The target was a bacterial glutamyl-tRNA amidotransferase, of which the sequence studied may be a single domain. Its site was a largely helical surface, where nonpolar side chains lay among positively charged ones. The binder was a 66-residue miniprotein.

Target: MSLLDKLTSDMKAAMRARDASRLSAIRMLVSAVRYVGIDSGEMSDDKVIAVLKKEAKKRREAIEAYEKAGRVESAAQEAQELSIIETYLPQMMSESEVRKVVSEILAKGQFANFGAAMGAVMRQVEGQADGGVVSKIVKELYQ

Starting binder: MTEEEIKEMEERIRRNVEIPDKEEDQLEFYEAMFKEMGVEPGEEYSPEIYDLLIKFVDAMDEKAAQ

In silico complex, binder last:
């Protein structure tokens, strides 16, 4: 089941539940995905995730701006939408979880260079960890 | 909205937007349906609008089951 299929199914569920907040958020996500699809054609899960990440970033920036301006209700609305968007994004490993995986890989394996070690770690965590976090920890632990 | 307005809206949708056979076409239908209804994201819809939305969801589910 594709991520776009899940968004469609969840939009139907929101209509049946008469969940205005959820329906509104999903409608906006679908619109953003379809807009990108006009130029890109095929909308793989990776491309859909990229769109959703951009939408999440917009909400985080809006929240920060509203909080700085003292607009508490507007910030709360954006946070609600962000929460919904995040349910469709891969759950990311914490730094602690990444550190455990990196430590185990480096302890068990032998790697000729940093690039080989990084590749092995990236393959293991594929899509579940932030690349910047992984890079930082591998640099720290690889000697 | 009155019952007459809802019926006019339903008839307009049925006339101008074809209920899809394929799941891949359902998003285009939803977008066209929302446009015909004139409903925006972020609005709180009346119970009658939700009833109409659900009626079309049911129609699509029935057609997909054929």

On the target, M11, M15, L23 and V30 offered nonpolar surface, while K12, R16, R18, R27 and R34 supplied charge. The binder met them with its second and third helices and the loop between. All structures and binding changes described here came from computational prediction rather than measurement. Each variant was built on and compared with the reference, the best design up to that point.

## Variant 1: positions 34, 39 and 47

F34->L/V39->L/P47->D likely made the binder much looser than the reference. Binder F34 had packed against target M11, M15 and R27, while the backbones of binder V39 and P47 had hydrogen-bonded to target R27 and R18, respectively. The variant could not be placed reliably on the target, so no single replacement could be blamed.

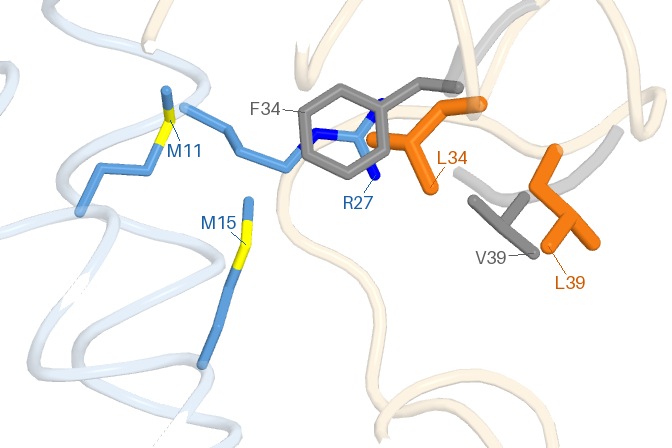
F34->L/V39->L near target M11, M15 and R27, overlaid on the earlier design's pose, with old side chains gray, new ones orange and target residues blue. These views use one predicted model apiece and draw its polar contacts as dashes; the description keeps to bonds found in a majority of the models.

## Variant 2: positions 26, 41 and 50

With Q26->L/P41->V/Y50->R, the predicted interaction was severely undermined. Binder Q26 had hydrogen-bonded to target K12, binder P41 had rested on target R27 and M28, and binder Y50 had lain against target R18. No dependable complex emerged. Placing an arginine beside target R18 may have caused repulsion, although the other replacements could also have contributed.

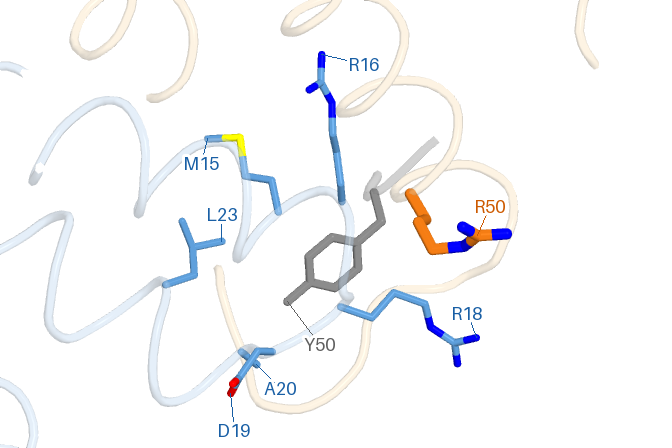
Y50->R among target M15, R16, R18 and L23.

## Variant 3: positions 33, 50 and 57

M33->L/Y50->E/V57->Q was likely a major setback for binding. In the second helix, binder M33 had made no lasting contact. In the third, Y50 had packed on target R18, and V57 on target K12 and R16. The variant's binding mode was uncertain, but one possibility is that the polar replacements covered the hydrocarbon stems of these basic residues poorly.

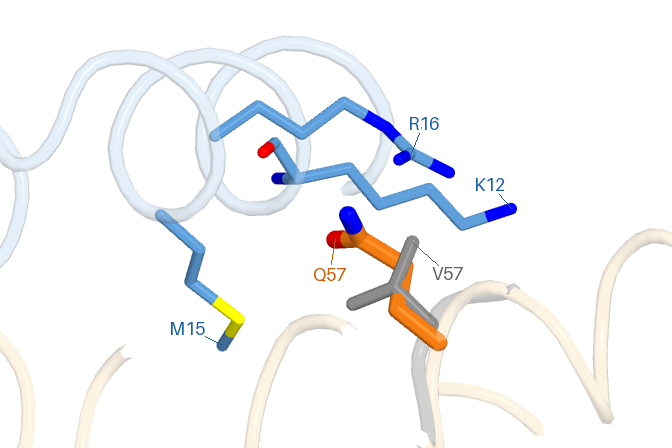
V57->Q near target K12, M15 and R16, superimposed on the earlier design's pose.

## Variant 4: position 28

When E28->Q was modeled, it appeared to leave binding essentially unaffected. Glutamate and glutamine alike only grazed target R34 from the binder's second helix, which may explain why removing the charge mattered so little. The starting design remained the reference.

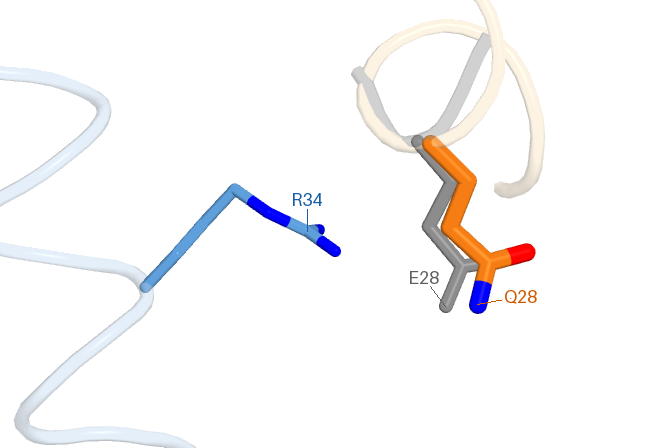
E28->Q beside target R34.

## Variant 5: positions 28, 30 and 39

E28->Q/Y30->K/V39->F was predicted to give a far looser binder. Binder Y30 had covered target M11, K12 and M15, and the backbone of binder V39 had bonded to target R27. The new complex was too uncertain to interpret. Since E28->Q alone had been neutral, suspicion fell on the other replacements: lysine put a positive charge near target K12 in place of a ring, and phenylalanine added bulk to the loop.

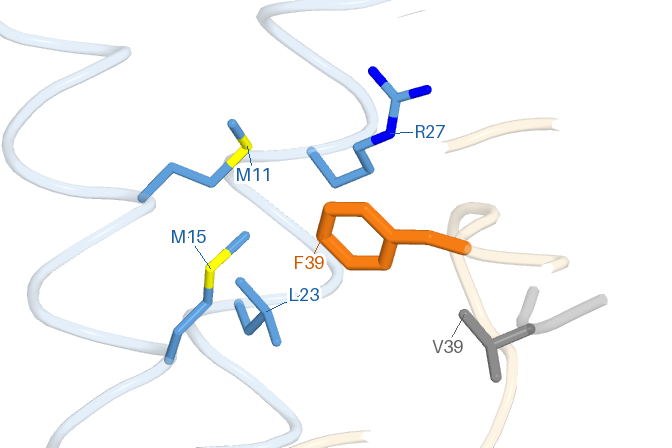
V39->F near target M11, M15, L23 and R27.

## Variant 6: positions 27, 31 and 34

Owing to L27->F/E31->T/F34->Y, all in the second helix, the modeled interaction was undermined. Binder L27 had packed on target L4, T8 and V30, whereas phenylalanine lay against V30 and R34. Binder T31 lacked the glutamate's contact with target R34, and binder Y34 kept target M15 and R27 but lost M11. Any of these shifts could have been costly.

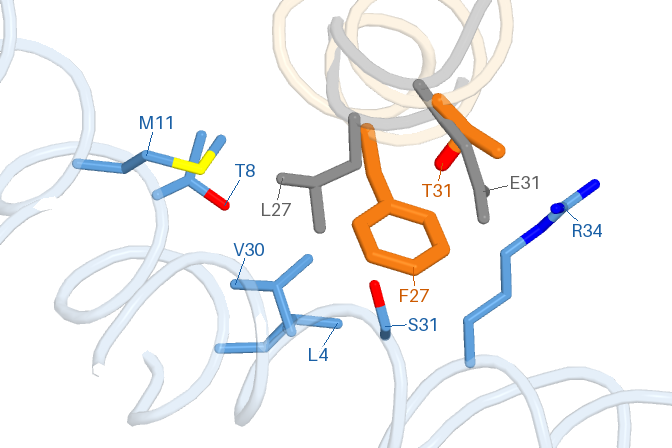
L27->F/E31->T with target L4, T8, V30 and R34.

## Variant 7: positions 11, 26 and 47

E11->K/Q26->F/P47->D was likely an improvement in binding. At the start of the third helix, binder D47 kept the backbone hydrogen bond to target R18 and added a salt bridge to it. Binder F26 gave up the glutamine's hydrogen bond to target K12 and only brushed T8. Position 11, in the first helix, had no stable contact before or after. Elsewhere, binder L27, E31 and V57 lost their packing on target L4, R34 and R16, respectively.

The new salt bridge was a plausible source of the gain, though it was not tested alone. All three replacements were carried forward in the new reference.

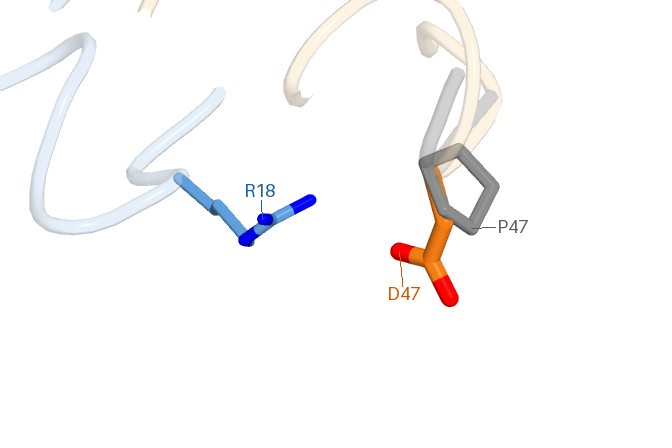
P47->D beside target R18.

## Variant 8: position 27

Modeling L27->V suggested impaired binding. Valine still packed on target V30 and R34, but neighboring contacts rearranged: binder F34 left target M11, M15 and R27, while binder F26 settled on T8 and M11 and binder E23 paired with K12. The contacts did not clearly explain the loss. A shorter, beta-branched side chain may have fitted this helical position less well than leucine.

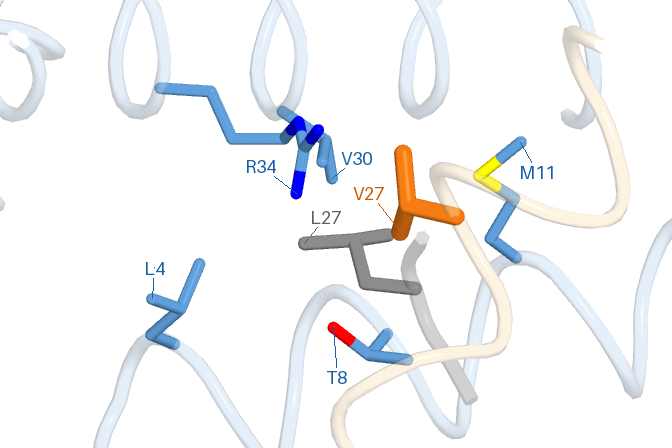
L27->V with target T8, V30 and R34.

## Variant 9: positions 27, 34 and 39

L27->A/F34->L/V39->L likely loosened binding greatly. In the reference, binder L27 had contacted target V30 and R34, binder F34 had covered M11, M15 and R27, and binder V39 had bonded to R27 through its backbone. No trustworthy arrangement was found for the variant. Alanine removed most of the packing surface at position 27, but its effect could not be separated from the others.

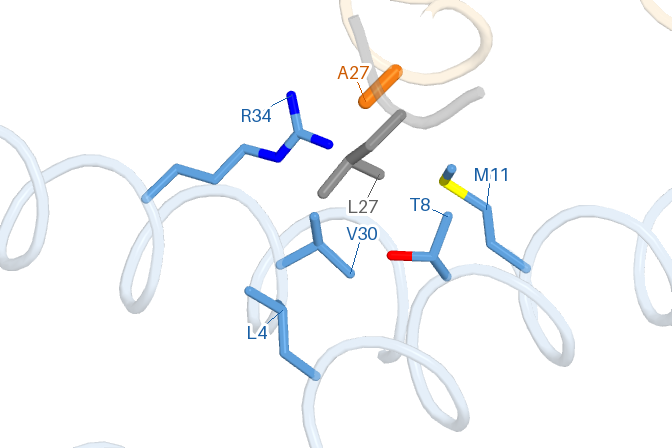
L27->A near target T8, V30 and R34.

## Variant 10: positions 27, 40 and 54

Through L27->I/E40->K/I54->V, the computed interaction was weakened. Binder I27 retained target V30 and R34 and also reached T8. In the loop, K40 skimmed target R27 as glutamate had, but now with a like charge. In the third helix, V54 scarcely reached target M15 and R16, on which isoleucine had packed. Thinner packing, charge repulsion and the branching at position 27 were all possible causes.

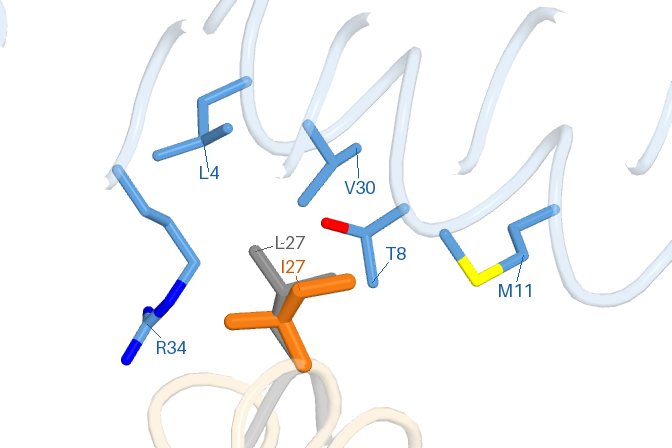
L27->I with target T8, V30 and R34.

## Variant 11: position 40

E40->I was likely a setback for affinity. The binder's glutamate had made only glancing contact with target R27, and isoleucine made no persistent contact. Binder Y30 lost target M15, and binder F34 lost M11 and M15, although binder E23 and F26 gained contacts. An acid here may have helped through longer-range attraction to the arginine, which would also fit the result for the variant containing E40->K.

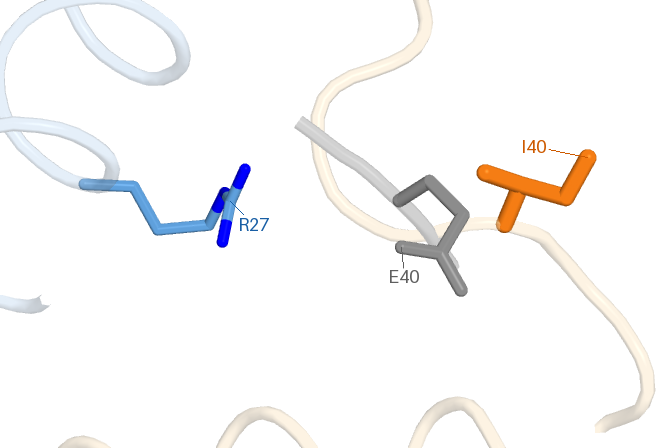
E40->I near target R27.

## Variant 12: position 26

In the model, F26->Y left binding about where it was. Either ring touched target T8 only lightly, and binder L27 regained contact with target L4. The added hydroxyl apparently found no useful partner, and the reference kept F26.

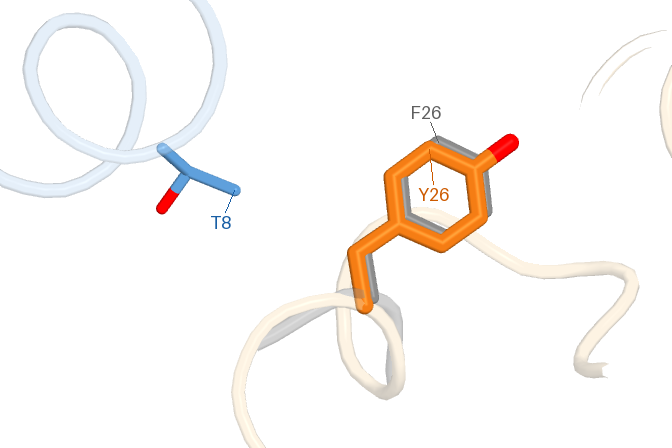
F26->Y beside target T8.

## Variant 13: position 50

Y50->E likely made the binder far looser than the reference. Glutamate still lay against target R18 but formed no salt bridge with it. Binder F34 lost target M11 and M15, and binder G42 lost its backbone bond to target S24, while binder E23 and F26 gained contacts. This isolated replacement suggested that a broad ring served better here than an opposite charge, consistent with the earlier variants at position 50.

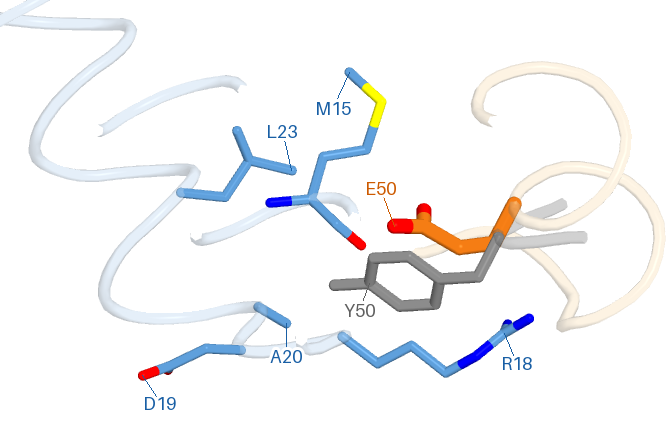
Y50->E among target M15, R18, D19 and L23.

## Variant 14: position 61

Because of D61->V, the interaction was predicted to suffer. From the binder's third helix, aspartate had packed on target K12 and formed salt bridges with K12 and R16. Valine could form neither bridge and hardly reached K12. Binder F26 gained target T8, and binder L27 traded target R34 for L4, but the lost charge pairing probably outweighed these adjustments.

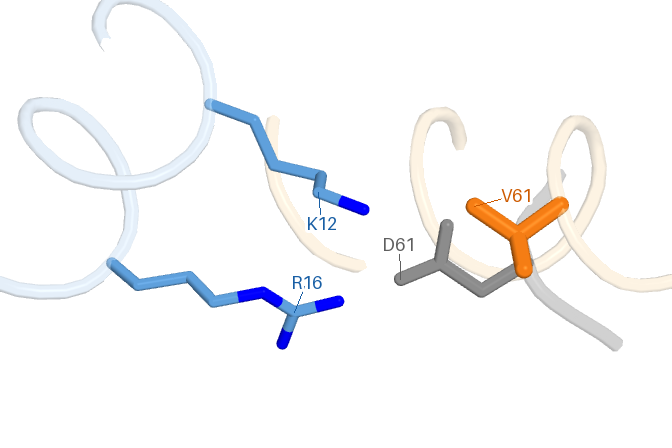
D61->V near target K12 and R16.

## Variant 15: positions 26, 41 and 50

F26->I/P41->E/Y50->T was likely a severe setback for binding. Binder I26 packed on target T8, M11 and K12, more extensively than phenylalanine had. Binder E41, however, lost the proline's contacts with target R27 and M28, and neighboring V39 lost its backbone bond to R27. Binder T50 still met target R18, with a much smaller side chain. Losing the tyrosine ring again was a plausible cause, as was loosening the loop.

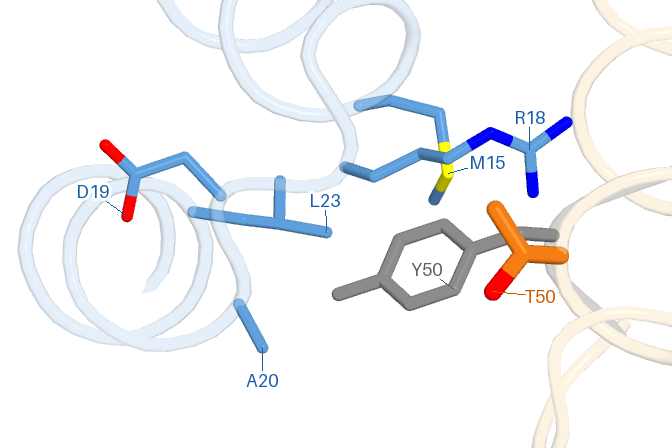
Y50->T among target M15, R18, D19 and L23.

## Variant 16: positions 34, 57 and 61

When modeled, F34->W/V57->Y/D61->Q appeared to impair binding sharply. The enlarged binder residues both lost target M15: W34 kept only M11 and R27, and Y57 only K12, although binder Y50 gained contact with M15. Binder Q61 lacked the salt bridges to target K12 and R16. The missing acid probably contributed, as with D61->V, and the larger rings may have fitted poorly.

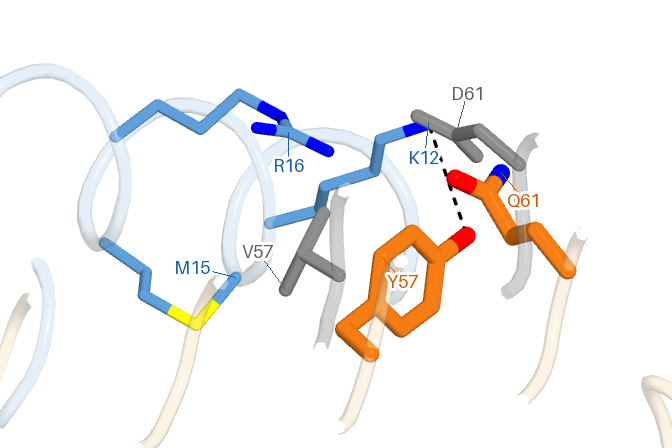
V57->Y/D61->Q with target K12, M15 and R16.

## Variant 17: position 34

F34->L likely made the binder tighter than the reference, and it was retained. Phenylalanine had packed on target M11, M15 and R27, yet leucine made no sustained contact. Elsewhere, binder E23 formed a salt bridge with target K12, the backbone of binder E24 bonded to target R34, and binder F26 packed on target T8. Binder L27 left target R34, and the loop's backbone bonds to target R27 and S24 disappeared.

The smaller residue may have let the second helix settle differently, though similar shifts had occurred in poorer variants, so the contacts were an incomplete explanation. The failures of variants 1 and 9 evidently depended on the replacements that accompanied F34->L, among which V39->L was common to both.

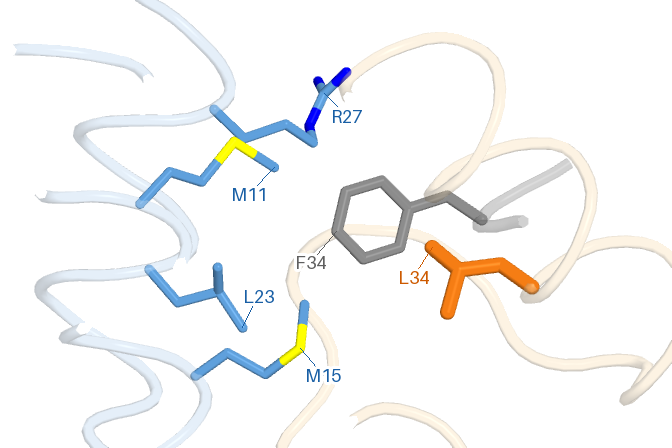
F34->L near target M11, M15, L23 and R27.

## The resulting design

The best design combined E11->K/Q26->F/F34->L/P47->D. It was predicted to bind far better than the starting design, with a confidently modeled interface.

Final binder: MTEEEIKEMEKRIRRNVEIPDKEEDFLEFYEAMLKEMGVEPGEEYSDEIYDLLIKFVDAMDEKAAQ

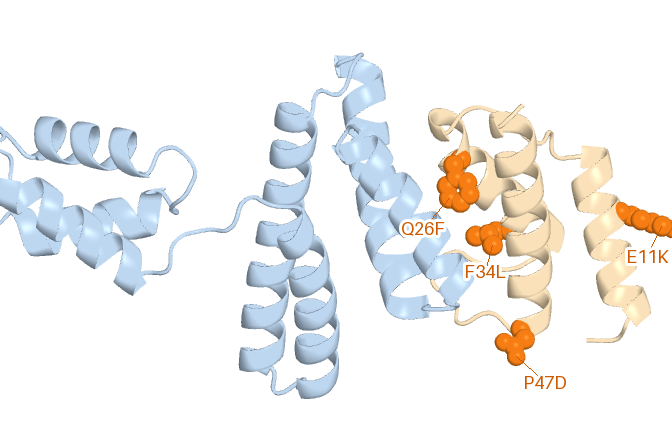
The final complex, with the target pale blue, the binder pale orange and side chains that differ from the start as orange spheres.

## What the target wanted

The predictions favored a nonpolar core bordered by acids. On the binder's second helix, F26 covered target T8, M11 and K12, L27 met V30 and S31, and Y30 spanned M11, M15, L23 and R27. On the third, Y50, L53, I54 and V57 gathered around target M15. Single replacements supported leucine over valine at position 27, tyrosine over glutamate at 50, and leucine over phenylalanine at 34. Position 26 accepted phenylalanine or tyrosine.

Around that core, binder D47 and D51 paired with target R18, D58 with R16, D61 with K12 and R16, E23 with K12, E31 with R27, and E28 with R34. The acid at 61 had direct support, as did the more distant one at 40, whereas position 28 had tolerated glutamine in the starting design.

The predictions argued against giving up Y50, replacing L27, or substituting nonpolar residues for E40 or D61. More tentatively, because the evidence came from combined replacements, they disfavored positive charges facing the target's basic residues, larger rings at 34 or 57, a smaller residue at 54, and changes to loop residues V39 and P41.